# Tuning a minibinder against an AraC effector-binding domain

The target is an AraC effector-binding domain-containing protein from unclassified Methylibium.

Target sequence: MDDVTILQFPATRVAYLRHVGPYGSPAISQTWLRFSAWAAQRGLFQPDRRVLGAAQDRPPFTAPEQCRYDCCVEVDAAFQPEADVAVQVLPGGPYACVRYSGAGIAALHQAWSRLFREWLPASGRQATDGPALEWYDRPMEIDVKTGYLTCLLCVPLQAM

Starting binder: SKEEILEKYIKLLKEFGPFLSEEFREEVIKVFRKIVENNESEEKIRDSLSFIIKMVMIHSKYFKN

Every structure and binding outcome here comes from computation, not from experimental measurement.

## 1. Phe24 to Met

Problem: Does mutating the binder's Phe24 to Met improve predicted binding?

Solution: No, it is neither better nor worse, so the starting design remains the running best. In the binder's second helix, Phe24 lies against the target's Ser29, Gln30 and Leu33. Met keeps Ser29 and Gln30 but lets go of Leu33, suggesting that a flexible hydrophobic chain can stand in for the ring.

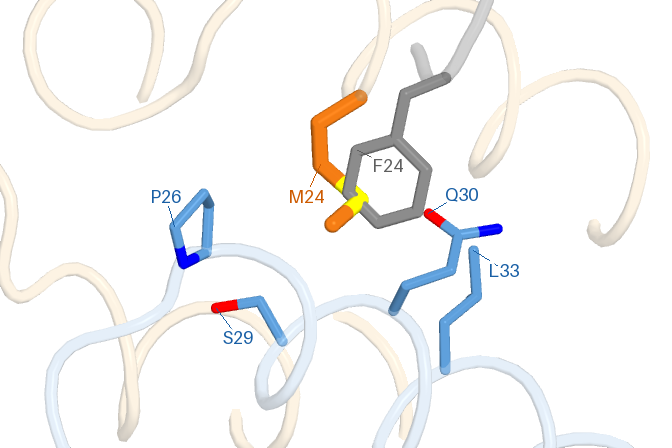
Phe24 to Met near the target's Ser29, Gln30 and Leu33, with the old side chain gray, the new one orange and target residues blue. These views use one predicted model apiece and draw its polar contacts as dashes; the text follows the consensus of the predictions, so the two can differ.

## 2. Val28 to Leu and Lys61 to Arg

Problem: Which way does predicted binding move with Val28 to Leu plus Lys61 to Arg?

Solution: Downward. Leu28, in the second helix, still meets the target's Leu33, while loop residue 61 leaves the target's Pro26 and only grazes Gly104. The binder settles differently, gaining some contacts and losing others, including its Val31 against Leu33. Neither mutation can be blamed alone.

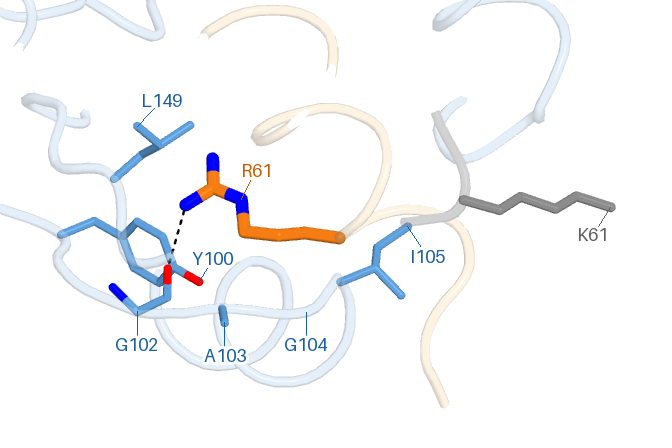
Lys61 to Arg near the target's Ala103, Gly104 and Ile105, with the old binder overlaid on the new pose.

## 3. Phe24 to Met and Lys54 to Pro

Problem: Is the binder improved by Phe24 to Met with Lys54 to Pro?

Solution: It appears not; predicted binding hardly changes. Met24 again gives up the target's Leu33, and Pro54, in the third helix, keeps lysine's contact with Met140. Proline usually strains a helix, but new contacts from the binder's Phe19 and Val56 may offset that, along with a hydrogen bond lost at its His59.

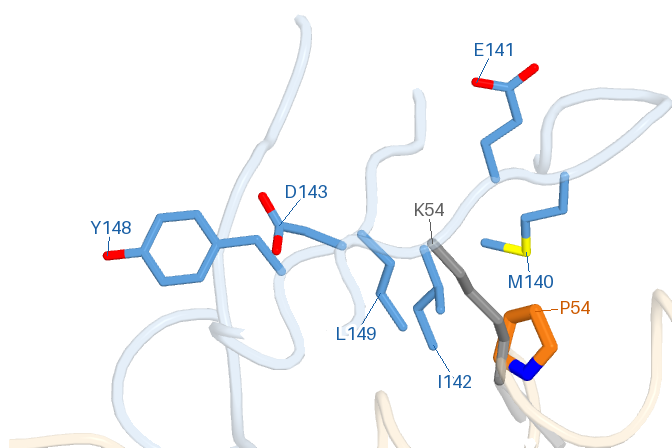
Lys54 to Pro beside the target's Met140, Ile142 and Leu149.

## 4. His59 to Leu

Problem: Does His59 to Leu weaken or strengthen the predicted association?

Solution: It weakens it. Just past the third helix, His59 nestles among the target's Ile28, Ser29, Trp32 and Tyr69, hydrogen bonding to Trp32. Leucine cannot make that bond and touches only Trp32. This partly polar site seems to need more than a greasy side chain.

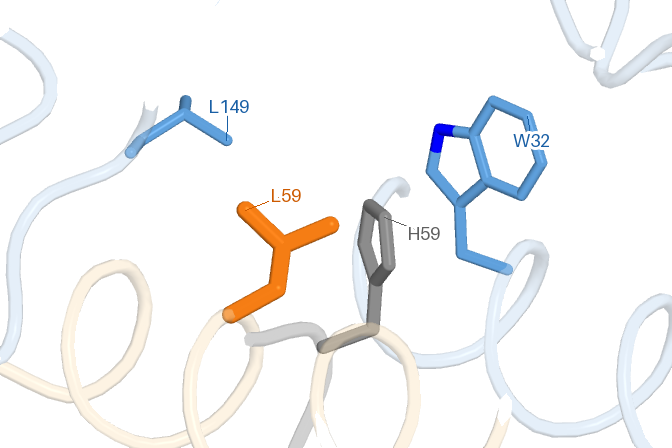
His59 to Leu near the target's Trp32 and Leu149, with the old binder overlaid on the new pose.

## 5. His59 to Tyr

Problem: Say we introduce His59 to Tyr. Gain, loss or no real change in predicted binding?

Solution: A loss. Tyrosine keeps the target's Ile28, Ser29 and Trp32, reaches Ile105, and swaps the Trp32 hydrogen bond for bonds to Tyr69 and Glu134. Those contacts do not explain the decline, though histidine's smaller polar ring may simply fit better.

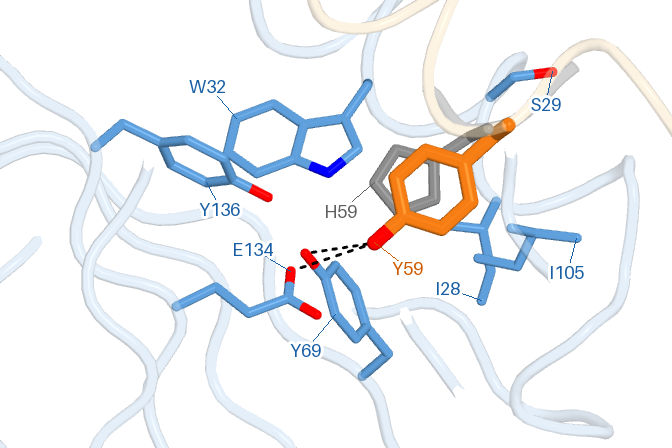
His59 to Tyr among the target's Trp32, Tyr69, Ile105 and Glu134.

## 6. Val31 to Met

Problem: Would the Val31 to Met variant be preferred over the running best?

Solution: No, the running best is predicted to bind far better. Val31, in the second helix, rests against the target's helical Leu33 and Ala37. With Met, the binder cannot be placed reliably. A plausible inference is that these closely spaced helices leave no room for a longer side chain.

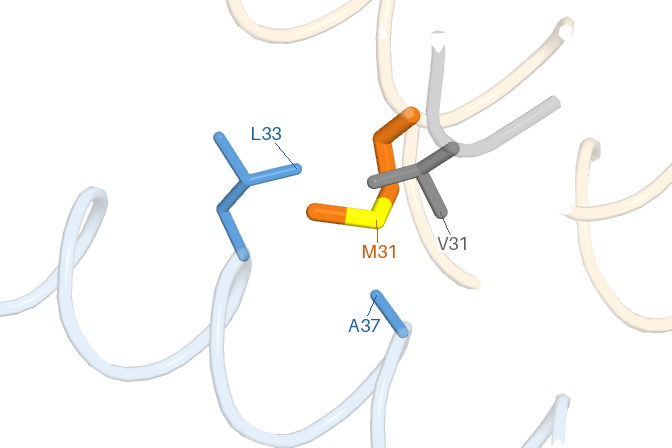
Val31 to Met facing the target's Leu33 and Ala37.

## 7. Glu27 to Asp

Problem: Does Glu27 to Asp represent an improvement in predicted binding?

Solution: No, it comes out about even. Glu27, in the second helix, only brushes the target's Leu33, and Asp brushes Gln30 and Leu33. Shortening a peripheral acid while keeping its charge seems to matter little.

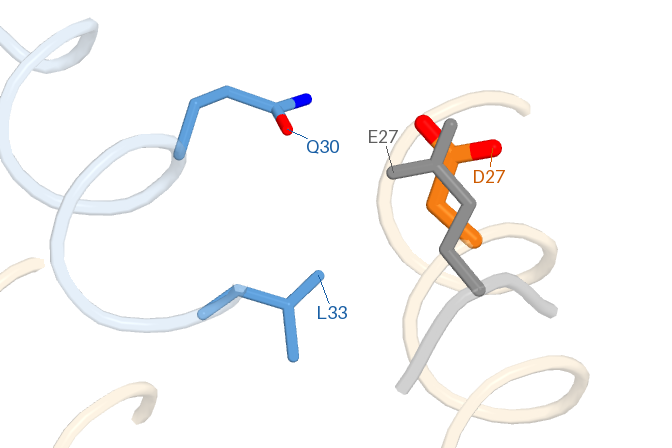
Glu27 to Asp near the target's Gln30 and Leu33.

## 8. Phe24 to Trp and Val31 to Gln

Problem: In which direction do Phe24 to Trp and Val31 to Gln move predicted binding?

Solution: Sharply downward. Both original side chains cover the target's Leu33, and the variant yields no trustworthy binding arrangement. Trp adds bulk, while Gln puts a longer, polar chain on a hydrophobic patch. Crowding at 31 would fit the Met result, but either mutation could be responsible.

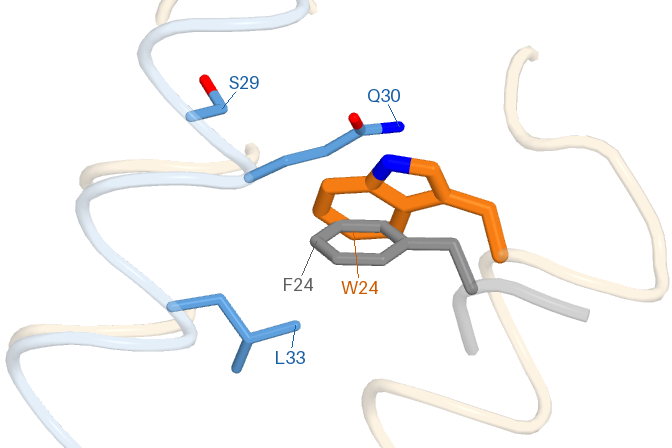
Phe24 to Trp near the target's Ser29, Gln30 and Leu33.

## 9. Ser50 to Tyr

Problem: Is this binder improved by Ser50 to Tyr?

Solution: It appears not; predicted binding worsens. Ser50, in the third helix, lightly touches the target's loop residues Met140 and Ile142. Tyr leans on Ile142 and hydrogen bonds to its backbone. The added contacts leave the decline unexplained.

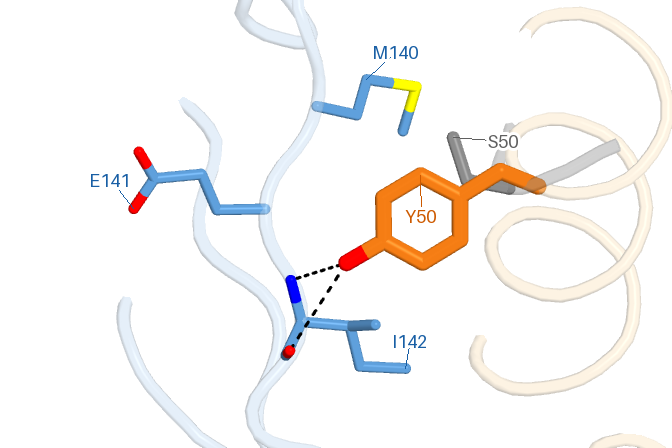
Ser50 to Tyr beside the target's Met140, Glu141 and Ile142.

## 10. Phe51 to Thr

Problem: Does Phe51 to Thr weaken or strengthen the modelled association?

Solution: It strengthens it, and this variant becomes the running best. Phe51, in the third helix, presses against the target's Trp32, Phe45, Val51, Tyr136 and Arg138. Thr keeps Phe45, adds Met140 and hydrogen bonds to Arg138.

Elsewhere, the binder's Phe16, Lys54 and Met55 pick up the target's Thr146, Thr150 and Val51, respectively, although its His59 loses Ser29. Removing the ring may let the helix seat more comfortably, while the hydroxyl suits the neighboring arginine.

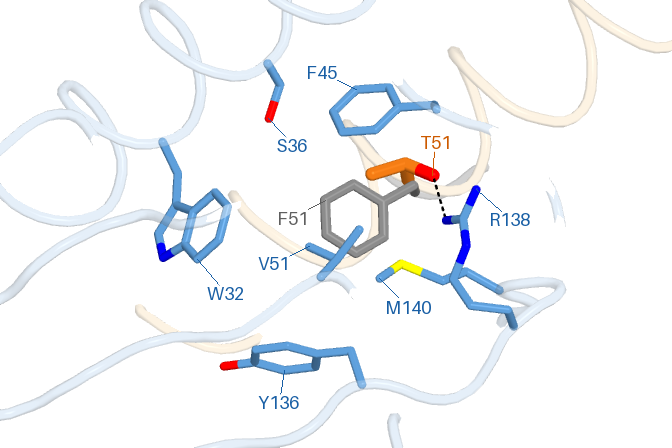
Phe51 to Thr among the target's Trp32, Phe45, Arg138 and Met140.

## 11. Ile35 to Leu

Problem: Suppose we make Ile35 to Leu. Is the prediction a gain, a loss or no real change?

Solution: A loss. Both side chains reach from the second helix to the target's Ala40, so the contacts offer no explanation. The different branching might disturb the binder's own packing.

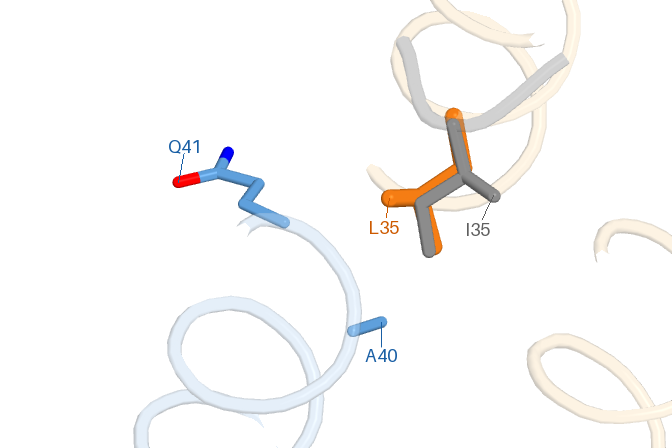
Ile35 to Leu near the target's Ala40 and Gln41.

## 12. Lys54 to Tyr and Tyr62 to Gly

Problem: Would a variant with Lys54 to Tyr and Tyr62 to Gly be preferred over the running best?

Solution: Yes, it is predicted to bind better, and both mutations carry forward. In the running best, Lys54 touches the target's Tyr136, Met140, Leu149 and Thr150, and hydrogen bonds to the Thr150 backbone. Tyr preserves all this and adds Glu141. Loop residue 62 merely skims the target before and after.

An aromatic ring plausibly suits these largely hydrophobic neighbors, but glycine's flexibility could also help, so the credit stays with the pair.

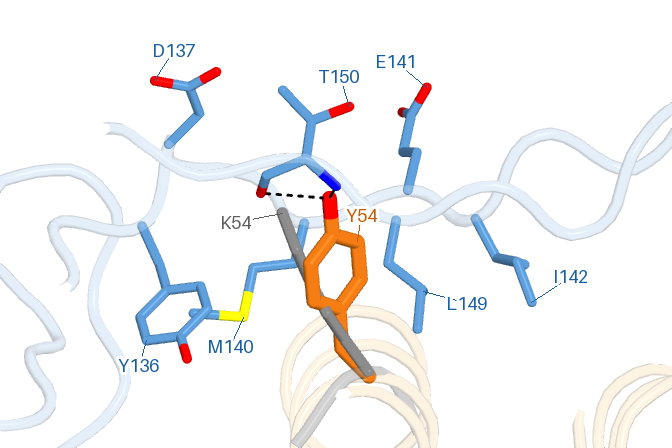
Lys54 to Tyr among the target's Tyr136, Met140, Glu141, Leu149 and Thr150.

## 13. Met55 to Phe and Met57 to Tyr

Problem: Do Met55 to Phe and Met57 to Tyr together improve predicted binding?

Solution: No, this is a large regression. In the third helix, Phe55 keeps the target's Trp32, Tyr136 and Met140 and adds Val51, while residue 57 stays on Ile142. Despite gains elsewhere, the binder's Phe16 loses Thr146, its Tyr54 loses packing against Thr150, and its Val56 loses a backbone hydrogen bond to Ser29. One or both rings may be too bulky.

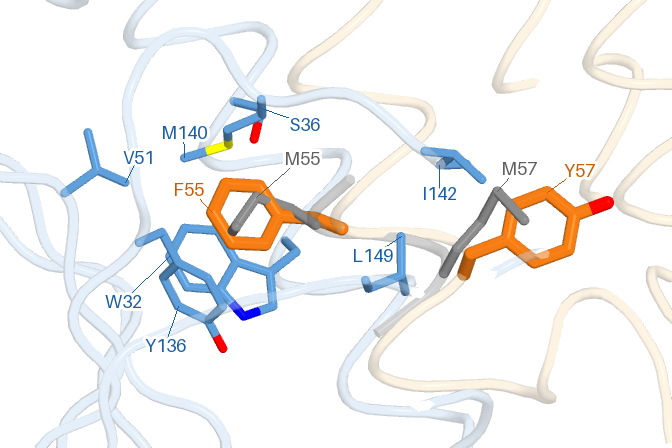
Met55 to Phe and Met57 to Tyr near the target's Trp32, Val51, Tyr136 and Ile142.

## 14. Asn38 to Ser and Lys64 to Asn

Problem: Which way does predicted binding go with Asn38 to Ser plus Lys64 to Asn?

Solution: Neither way. Residue 38, in the second helix, and residue 64, in the tail, make no lasting contact with the target before or after. That probably explains why these polar swaps are tolerated.

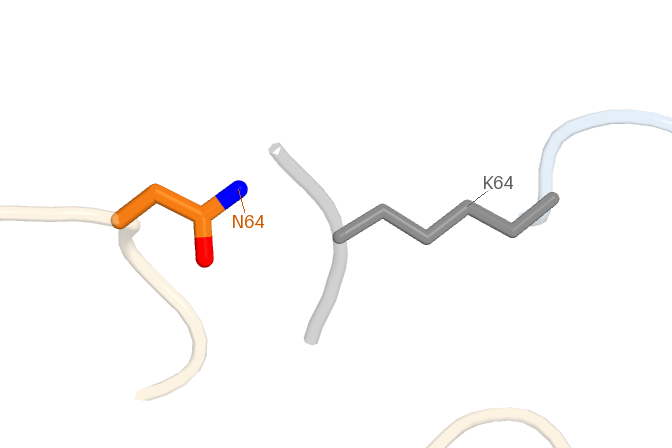
Lys64 to Asn, with the old binder overlaid on the new pose and no target residue close enough to draw.

## 15. Ser48 to Phe

Problem: Is the binder improved by Ser48 to Phe?

Solution: It appears not; predicted binding declines. Ser48, in the third helix, sits just within reach of the target's Ala40 and Phe45, and Phe rests firmly against both. Contacts alone do not account for the result, though the ring may crowd this edge.

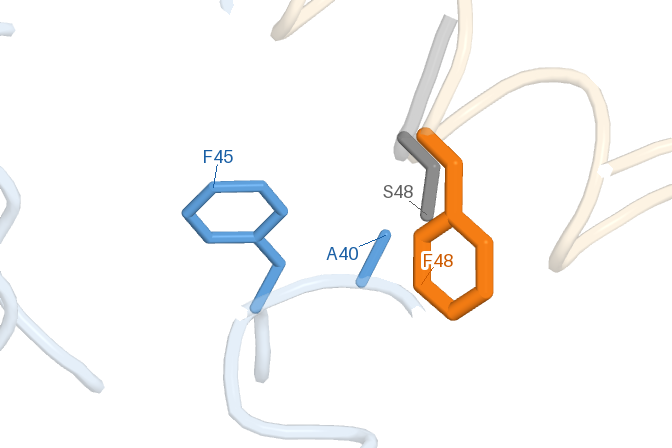
Ser48 to Phe beside the target's Ala40 and Phe45.

## 16. Ser48 to Asp

Problem: Does Ser48 to Asp weaken or strengthen the predicted association?

Solution: It does neither. Asp settles against the target's Ala40, and the binder's Lys44 gains a hydrogen bond to that residue's backbone. Taken with the Phe result, this suggests that position 48 prefers a small polar side chain.

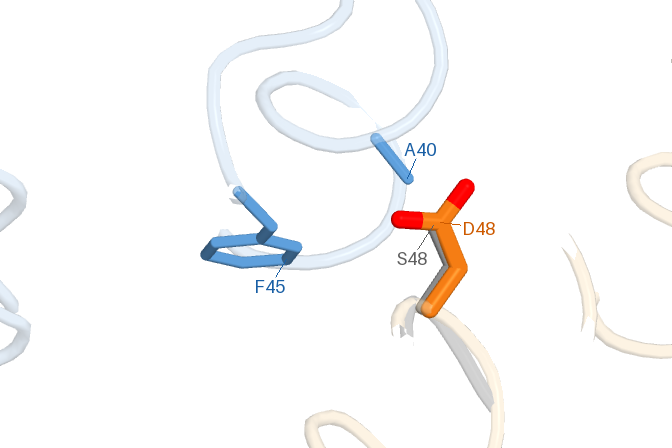
Ser48 to Asp beside the target's Ala40 and Phe45.

## 17. Met55 to Leu

Problem: Say we introduce Met55 to Leu. Gain, loss or no real change in predicted binding?

Solution: A gain, making this the running best. Leu keeps the target's Trp32, Tyr136 and Met140 and adds Val51, although the binder's Tyr54 loses its packing against Thr150. Phe55 reached the same residues in a much poorer double variant, so the Val51 contact is no guarantee. Leucine's compact, branched shape probably fits this hydrophobic pocket well.

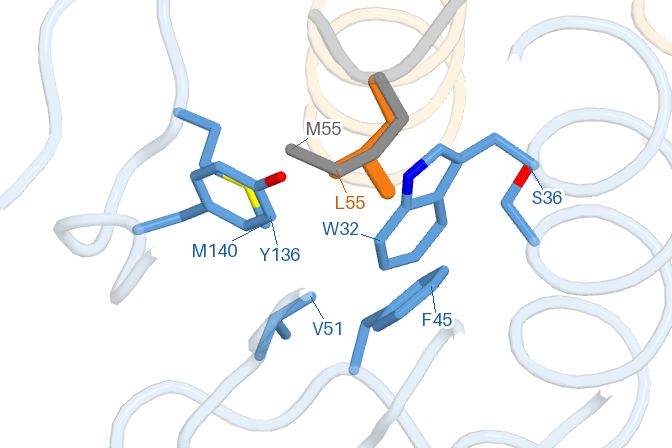
Met55 to Leu among the target's Trp32, Val51, Tyr136 and Met140.

## 18. Asp47 to Arg and Phe63 to Pro

Problem: Would Asp47 to Arg with Phe63 to Pro be preferred over the running best?

Solution: No, neither design is predicted to bind better. In the third helix, Asp47 forms a salt bridge with the target's Arg138. Arg instead hydrogen bonds to the Phe45 backbone and touches Pro47, both on the target. In the tail, Phe63 contacts the target's Thr146 and Gly147, whereas Pro only grazes Ala103. The new contacts may balance the lost ones.

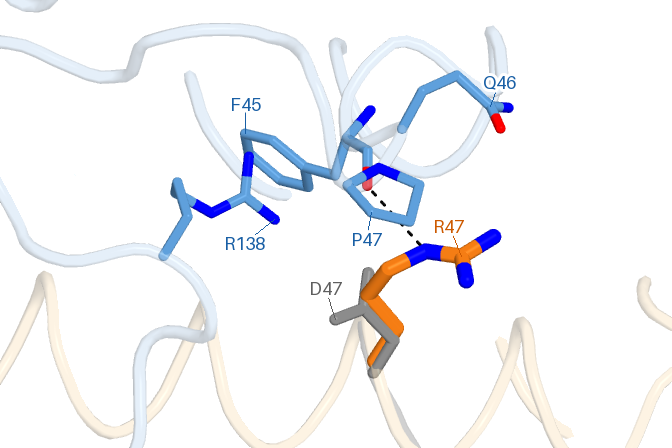
Asp47 to Arg near the target's Phe45, Pro47 and Arg138.

## 19. Lys64 to Asn

Problem: Does Lys64 to Asn alone represent an improvement in predicted binding?

Solution: No, it is about the same. Asn gives up lysine's faint touch on the target's Tyr148, while the binder's Phe63 picks up Ala103. This tail position again seems to contribute little.

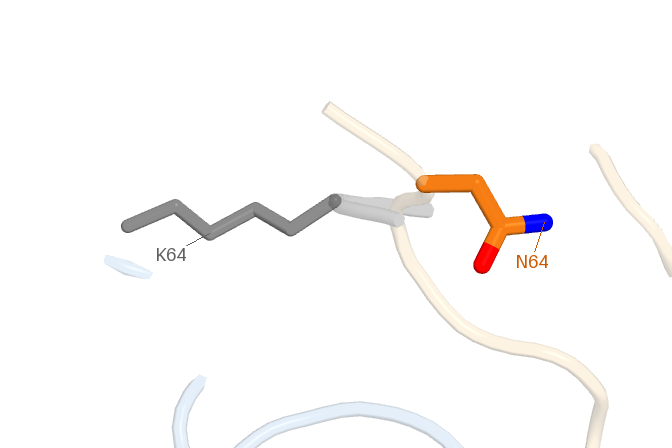
Lys64 to Asn, with the old binder overlaid on the new pose and no target residue near enough to show.

## The final design

The best design is variant 17, carrying Phe51 to Thr, Lys54 to Tyr, Met55 to Leu and Tyr62 to Gly. It is predicted to bind far better than the starting binder, with a confidently modelled interface.

Final binder: SKEEILEKYIKLLKEFGPFLSEEFREEVIKVFRKIVENNESEEKIRDSLSTIIYLVMIHSKGFKN

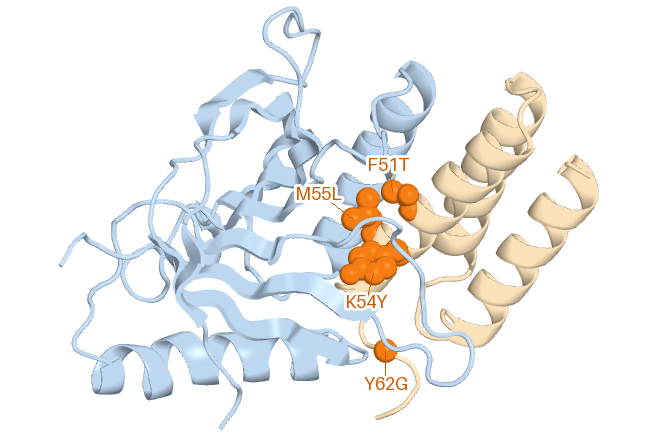
The final complex, with the target pale blue, the binder pale orange and side chains that differ from the start as orange spheres.

## What this target wants

The predictions favor an interface centered on the binder's third helix. Position 51 does well with a small, hydroxyl-bearing Thr near the target's Phe45 and Arg138. Position 55 suits a medium hydrophobe, Leu, against Trp32, Val51, Tyr136 and Met140. Tyr54, favored together with Gly62, spans Tyr136, Met140 and Leu149 and hydrogen bonds to the Thr150 backbone. Just beyond the helix, histidine is preferred over Leu or Tyr at 59, where it ends up hydrogen bonding to the target's Tyr69 and Glu134.

Hydrophobic side chains support this center. The binder's Phe24, Val28 and Val31 cover the target's Leu33, while its Phe16, Ile53 and Met57 gather around Ile142. Met is tolerated at 24, and peripheral positions 27, 38 and 64 accept the polar swaps tried.

The predictions argue against longer side chains at 31, Leu at 35, aromatic rings at 48 or 50, and rings at 55 and 57 together. Against this target, they favor a well-fitting side chain over one that merely touches more.